The target is a RidA family protein from Natrialbaceae.

Target sequence: MENEQIAESRPVRASESSRKQRDGSAFTGAFGKKTGSSDLLFLEGTLPEQDGEVARTEPPSRQLEICLENLEAELRRYGKDPSHVLQLTLYLADMDAYRSVNETYEEFFDETQPARTTVGVCELLGGAAVTIDGVVAIE

Starting nanobody: EVQLVESGGGLVQPGRSLTLSCAASGFSGTFRNVGWYRQAPGKQRELVAAISFALTIYADSVKGRFTISRDNAKNSIYLQMNSLRPEDTALYYCAAGTGFISSMKYWGQGTQVTVSS

Computed backbone of the complex, before any changes:
């Protein structure tokens, strides 16, 4: 199930400059991911919340784990799983945490990857070090 | 090489209890996710129960009757199955992973549980 999305992630007539993503560098994510349906669910920002509180004192990689676990729990309520995620935006309050956050991300998305954008920001809601949002294929 | 070995399956009468055990070896550290899945003949494999660092999840059909637990010191995973019913008959698999519960990476060979009078 999950592997089918990876097999269809070939870039659409992308420029030759997209070669950079093939040298095994530090960047993670697919160039793009197609849906087989016309319906999409756009997710609100997912905070690293446990028991109603942002886990702001946890390391950034742990905050990503919490975000991803919260995402999976919400997707399950819609009868979906992370392989249905088409695009994901990763927000970091401190880009110095990129490497550790990315290693955790790769453990979660090791077989099926959405298209990904990673953005450094000045501040995140609740004092979070990491938040995510995304787009999910419903049908 | 990571190995998961299930034990504790068998033939039991309805209403009785069983405890399944799973011994993990060949992994340095602690799995982020561990769980039990089952597959009845002619059906798809389904999640029974799982533990992550933050969450414990049960299938609706077993909630209140089954309890998953883990012992990280022994690298062991347990499923206490109470009030067994004939529909619980299945091959039970132990699973473990480092990412999402929906994409467990390591799987055992399974232990058969049969509930019948």
């Amino acid at each position: 199930m999950e592997n089918e999305q990876i097999a269809e992630s070939r870039p659409v007539r992308a420029s030759e400059s997209s070669r950079k993503q093939r040298d095994g560098s530090a960047f993670t994510g697919a160039f793009g991911k197609k849906t087989g349906s016309s319906d999409l669910l756009f997710l609100e920002g997912t905070l690293p919340e446990q028991d109603g509180e942002v886990a702001r004192t946890e390391p950034p990689s742990r905050q990503l784990e919490i975000c991803l676990e919260n995402l999976e729990a919400e997707l399950r309520r819609y009868g979906k799983d992370p392989s249905h995620v088409l695009q994901l935006t990763l927000y970091l309050a401190d880009m110095d945490a990129y490497r550790s956050v990315n290693e955790t991300y790769e453990e979660f998305f090791d077989e099926t990857q959405p298209a990904r954008t990673t953005v450094g920001v000045c501040e995140l809601l609740g004092g979070a070090a990491v938040t995510i949002d995304g787009v999910v294929a419903i049908e | 090489e990571v190995q998961l070995v299930e034990s504790g399956g068998g033939l039991v009468q309805p209403g009785r209890s069983l405890t399944l055990s799973c011994a993990a070896s060949g992994f340095s550290g602690t799995f982020r996710n561990v769980g039990w899945y089952r597959q009845a003949p002619g059906k798809q494999r389904e999640l029974v129960a799982a533990i992550s660092f933050a969450l414990t999840i049960y299938a609706d059909s077993v909630k209140g009757r089954f309890t998953i637990s883990r012992d990280n010191a022994k690298n062991s995973i347990y499923l206490q199955m109470n009030s067994l019913r004939p529909e619980d008959t299945a091959l039970y698999y132990c699973a473990a992973g480092t990412g999402f519960i929906s994409s467990m990476k390591y799987w055992g060979q399974g232990t058969q549980v049969t509930v019948s009078s």

All structures and binding effects here are computed, not measured.

Round 1 puts glutamine in place of Arg32 in the binder's CDR1. The variant shows greatly reduced predicted binding. Arginine lies against target Glu65 and Phe108 and forms a salt bridge with Glu65, whereas the glutamine variant cannot be placed reliably. Losing a positive charge beside an acidic helix is a plausible cause. The starting design remains the parent.

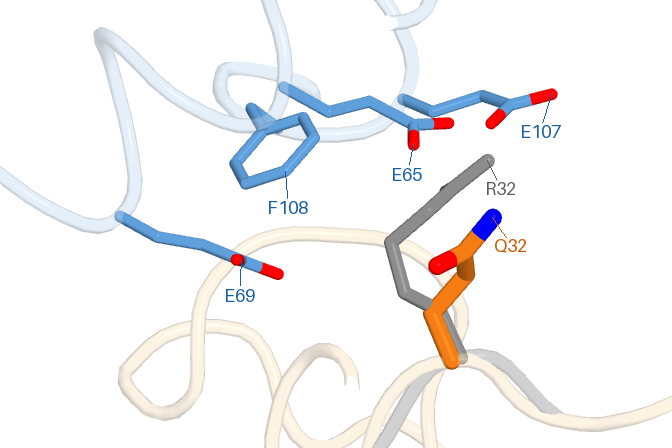
Glutamine (orange) in place of Arg32 (gray), laid onto the parent's pose, with target Glu65, Glu69, Glu107 and Phe108 in blue. In every panel, a dashed line is a polar contact in that particular model; the discussion ignores those that don't recur across predictions.

Round 2 tries histidine in place of Phe100 in CDR3. In silico, this should lower affinity. Phenylalanine sits in a largely hydrophobic patch formed by target Leu68, Glu72, Pro82, Phe108 and Phe109. The more polar histidine leaves Leu68, Glu72 and Phe109 and hydrogen-bonds to target Thr112 and the Phe108 backbone. The pose shifts, and binder Ser102 loses its hydrogen bonds to Glu72.

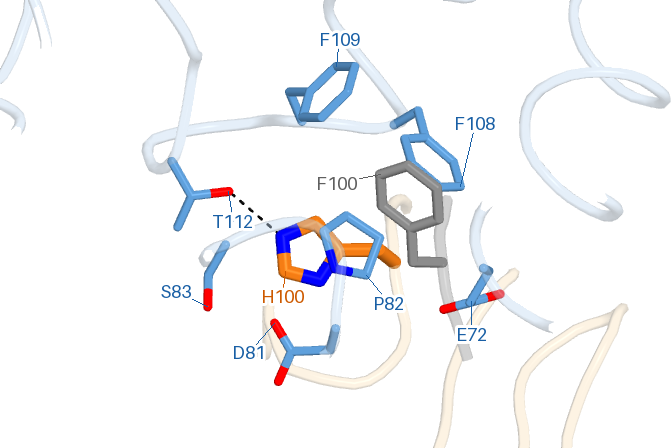
Histidine in place of Phe100, with target Glu72, Pro82, Phe108 and Thr112.

Round 3 puts phenylalanine in place of Ser103 in CDR3. Modelled with the target, the variant is seemingly a stronger binder. Serine only grazes target Phe108, while the ring rests on target Pro82 and Ser83, probably burying more surface. This variant becomes the parent.

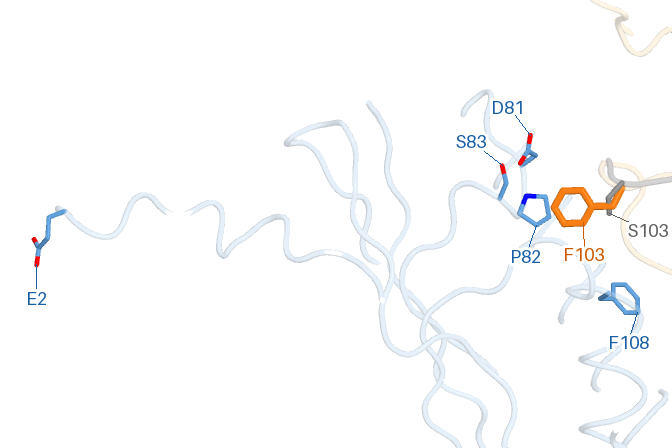
Phenylalanine in place of Ser103, with target Pro82, Ser83 and Phe108.

Round 4, asparagine in place of binder Ser102, is predicted to be affinity-lowering. Serine makes side-chain and backbone hydrogen bonds to target Glu72. Asparagine gives these up for a bond to Asp81 in a target loop, apparently a poor exchange despite added contacts elsewhere.

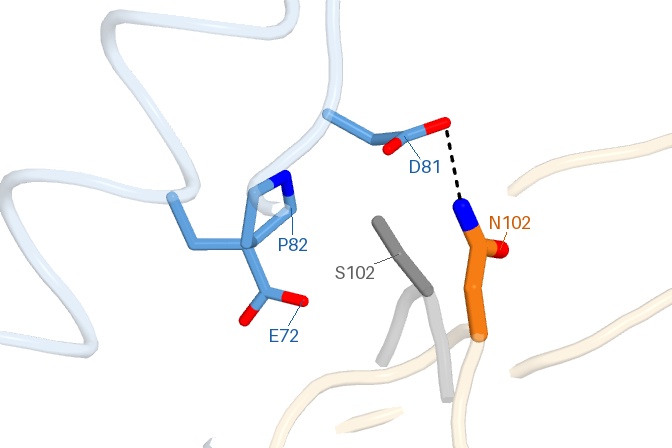
Asparagine in place of Ser102, with target Glu72, Asp81 and Pro82.

Round 5 tests threonine in place of Phe53 in CDR2. Predicted binding is essentially unchanged. The ring only brushes target Arg62 and Glu69, and threonine's new hydrogen bond to Glu69 brings no clear advantage. The parent keeps phenylalanine.

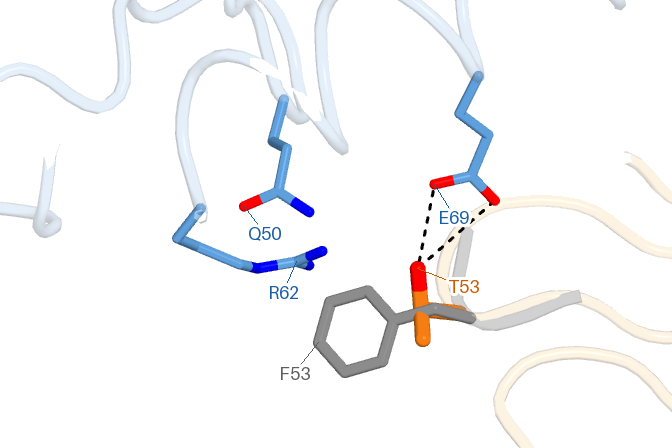
Threonine in place of Phe53, with target Gln50, Arg62 and Glu69.

Round 6 puts methionine in place of binder Phe100. In silico, affinity should fall sharply. No dependable pose emerges, so the new contacts are unknown. A flexible chain may be a poor substitute for a flat ring against target Phe108 and Phe109.

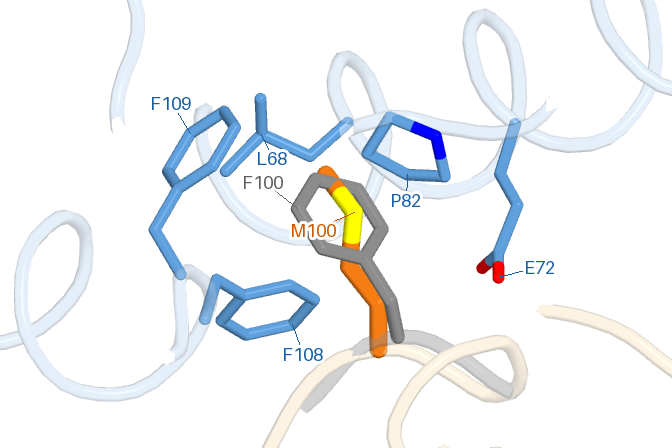
Methionine in place of Phe100, with target Leu68, Glu72, Pro82, Phe108 and Phe109.

Round 7 tries leucine in place of Gly99 in CDR3. The modelled variant appears to be a weaker binder. Leucine packs against target Glu107 and Phe108, which glycine scarcely reaches, but binder Ile57 loses contact with target Arg76. The contacts do not clearly explain the result; the loop may need glycine's flexibility.

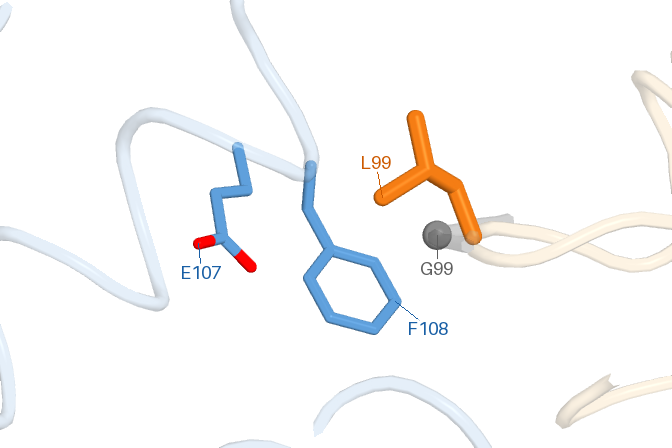
Leucine in place of Gly99, with target Glu107 and Phe108.

Round 8, tyrosine in place of binder Phe100, is computed to be affinity-lowering. Like histidine, tyrosine bonds to target Thr112 and the Phe108 backbone while leaving Leu68, Glu72 and Phe109. Binder Ser102 again loses its bonds to Glu72. A polar group on the ring seems to draw it out of the hydrophobic patch.

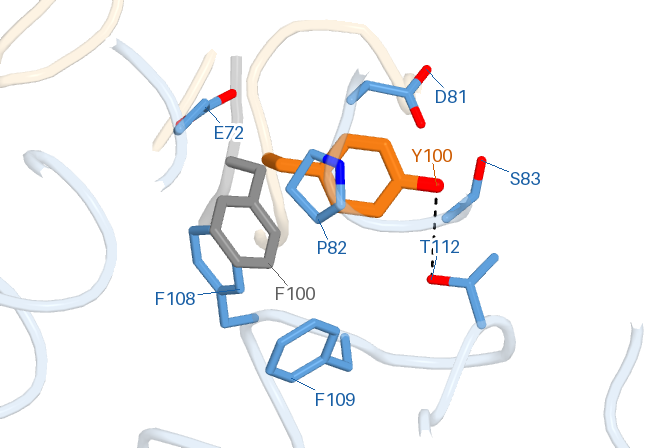
Tyrosine in place of Phe100, with target Asp81, Pro82, Phe108 and Thr112.

Round 9 puts valine in place of Ile57 in CDR2. The variant shows about the same predicted binding. The shorter side chain nearly loses touch with target Arg76, and binder Arg32 trades a salt bridge with target Glu69 for one with Glu107. Packing on Arg76 seems to matter little, and isoleucine stays.

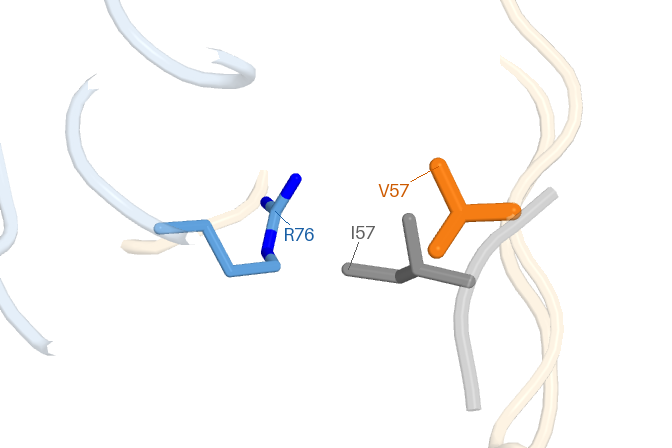
Valine in place of Ile57, with target Arg76.

Round 10 tests histidine in place of Ala54 in CDR2. In silico, this should raise affinity. Alanine hardly reaches target Gln50 and Glu69. Histidine packs against both and against target Ile66, makes a backbone hydrogen bond to Glu69, and bonds to target Asn70. Binder Ser52 and Phe53 also gain bonds to Glu69, although Ile57 leaves target Arg76. A ring that both packs and hydrogen-bonds seems to suit this mixed surface, and the variant becomes the parent.

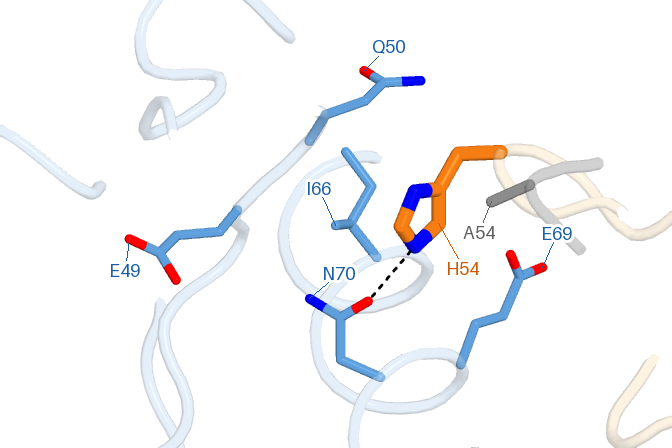
Histidine in place of Ala54, with target Gln50, Ile66, Glu69 and Asn70.

Round 11 puts glutamate in place of Ile101 in CDR3. As modelled, the variant looks a far weaker binder. Isoleucine contributes a backbone hydrogen bond to target Glu72, and the variant has no trustworthy pose. Glutamate could offer the same backbone, so repulsion from this acidic region is a likely explanation.

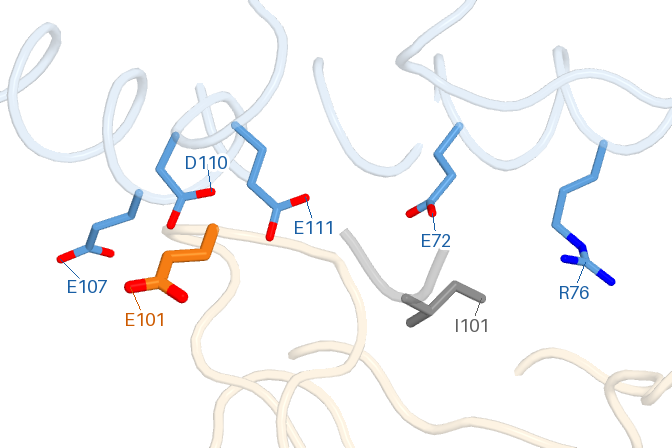
Glutamate in place of Ile101, laid onto the parent's pose, with target Glu72, Arg76, Glu107, Asp110 and Glu111.

Round 12 returns to threonine in place of binder Phe53, now beside His54. The substitution is predicted to be affinity-enhancing. Phenylalanine's packing on target Arg62 and Ile66 gives way to hydrogen bonds with target Arg62 and Glu69, and the backbone bond to Glu69 persists. The same substitution is neutral in round 5, which suggests that His54 positions the loop so the hydroxyl can be better used. This variant becomes the parent.

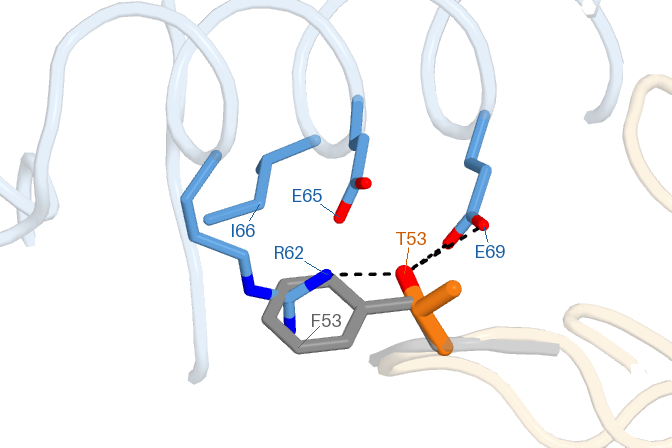
Threonine in place of Phe53, with target Arg62, Glu65, Ile66 and Glu69.

Round 13 repeats methionine in place of binder Phe100 on this parent. The variant shows much poorer predicted binding. Methionine touches the same target residues as phenylalanine and adds a backbone bond with target Phe108, so the contacts do not explain the loss. Ring shape and rigidity may be what is missing.

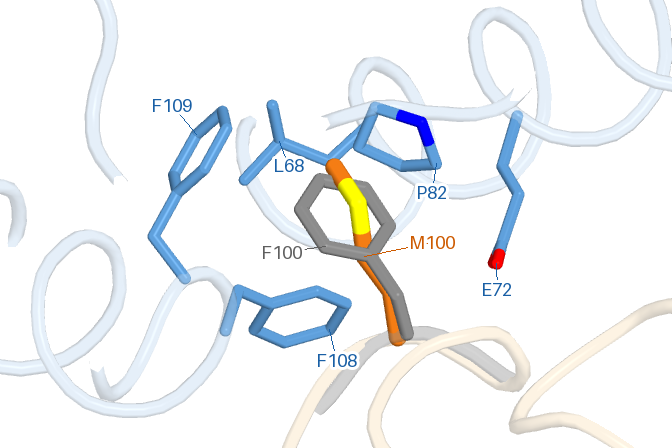
Methionine in place of Phe100, with target Leu68, Glu72, Pro82, Phe108 and Phe109.

Round 14 tries methionine in place of binder Phe103. In silico, this should lower affinity. Methionine still lies on target Pro82 and Ser83 but lacks the ring's contact with target Thr112. The broader aromatic side chain probably covers this surface better.

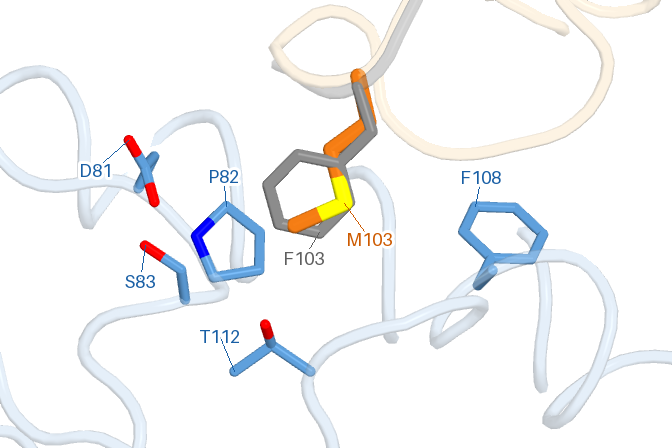
Methionine in place of Phe103, with target Pro82, Ser83 and Thr112.

Round 15 puts glutamine in place of binder His54. In the modelled complex, the variant is seemingly a weaker binder. Glutamine hydrogen-bonds to target Gln50 and Glu69 but loses Ile66 and Asn70. Binder Ser52 and Thr53 each give up a bond to Glu69, and binder Arg32 comes close to the like-charged target Arg62. Hydrogen bonding alone appears not to replace histidine.

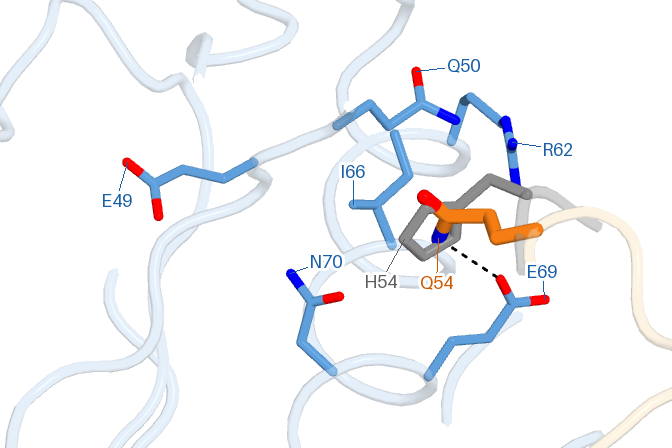
Glutamine in place of His54, with target Gln50, Arg62, Ile66, Glu69 and Asn70.

Round 16, valine in place of binder His54, is computed to be affinity-lowering. Valine keeps the packing on target Ile66 and Glu69 and the backbone bond to Glu69. It loses target Gln50 and cannot make histidine's side-chain bonds to Glu69 and Asn70, so packing alone also seems insufficient.

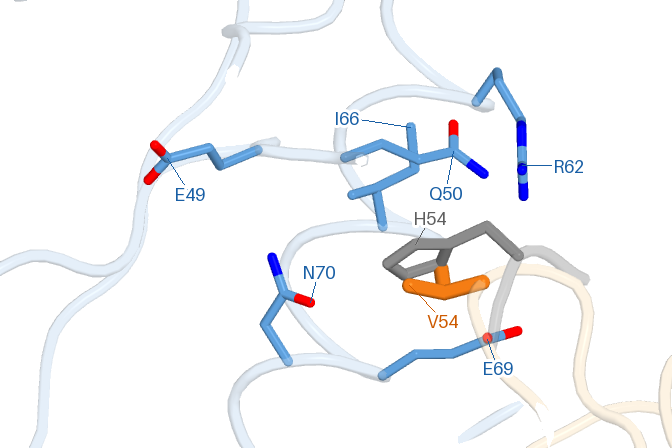
Valine in place of His54, with target Gln50, Ile66, Glu69 and Asn70.

The best-ranked design is the round 12 variant, which carries Thr53, His54 and Phe103. It is predicted to bind far better than the start, with moderate confidence in the modelled interface.

Final sequence: EVQLVESGGGLVQPGRSLTLSCAASGFSGTFRNVGWYRQAPGKQRELVAAISTHLTIYADSVKGRFTISRDNAKNSIYLQMNSLRPEDTALYYCAAGTGFISFMKYWGQGTQVTVSS

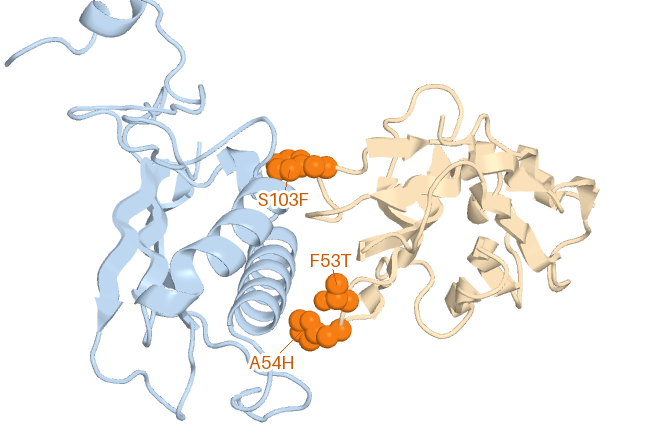
The final complex, with the target pale blue, the binder pale orange and the side chains that differ from the start as orange spheres.

The predictions favor a binder that pairs aromatic packing with polar contacts to the target's helical glutamates. In CDR3, they favor phenylalanine at 100, against target Leu68, Pro82, Phe108 and Phe109, and at 103, over target Pro82, Ser83 and Thr112. Between these rings, binder Ile101 and Ser102 hydrogen-bond to target Glu72. In CDR2, histidine at 54 supplies both packing and hydrogen bonds around target Glu69, and in its presence threonine is preferred at 53. In CDR1, arginine at 32 pairs with target Glu65 and Glu107. Binder position 57 tolerates isoleucine or valine where tested.

The predictions disfavor glutamine at 32, leucine at 99, a polar ring at 100, methionine at 100 or 103, a negative charge at 101, asparagine at 102, and glutamine or valine in place of His54.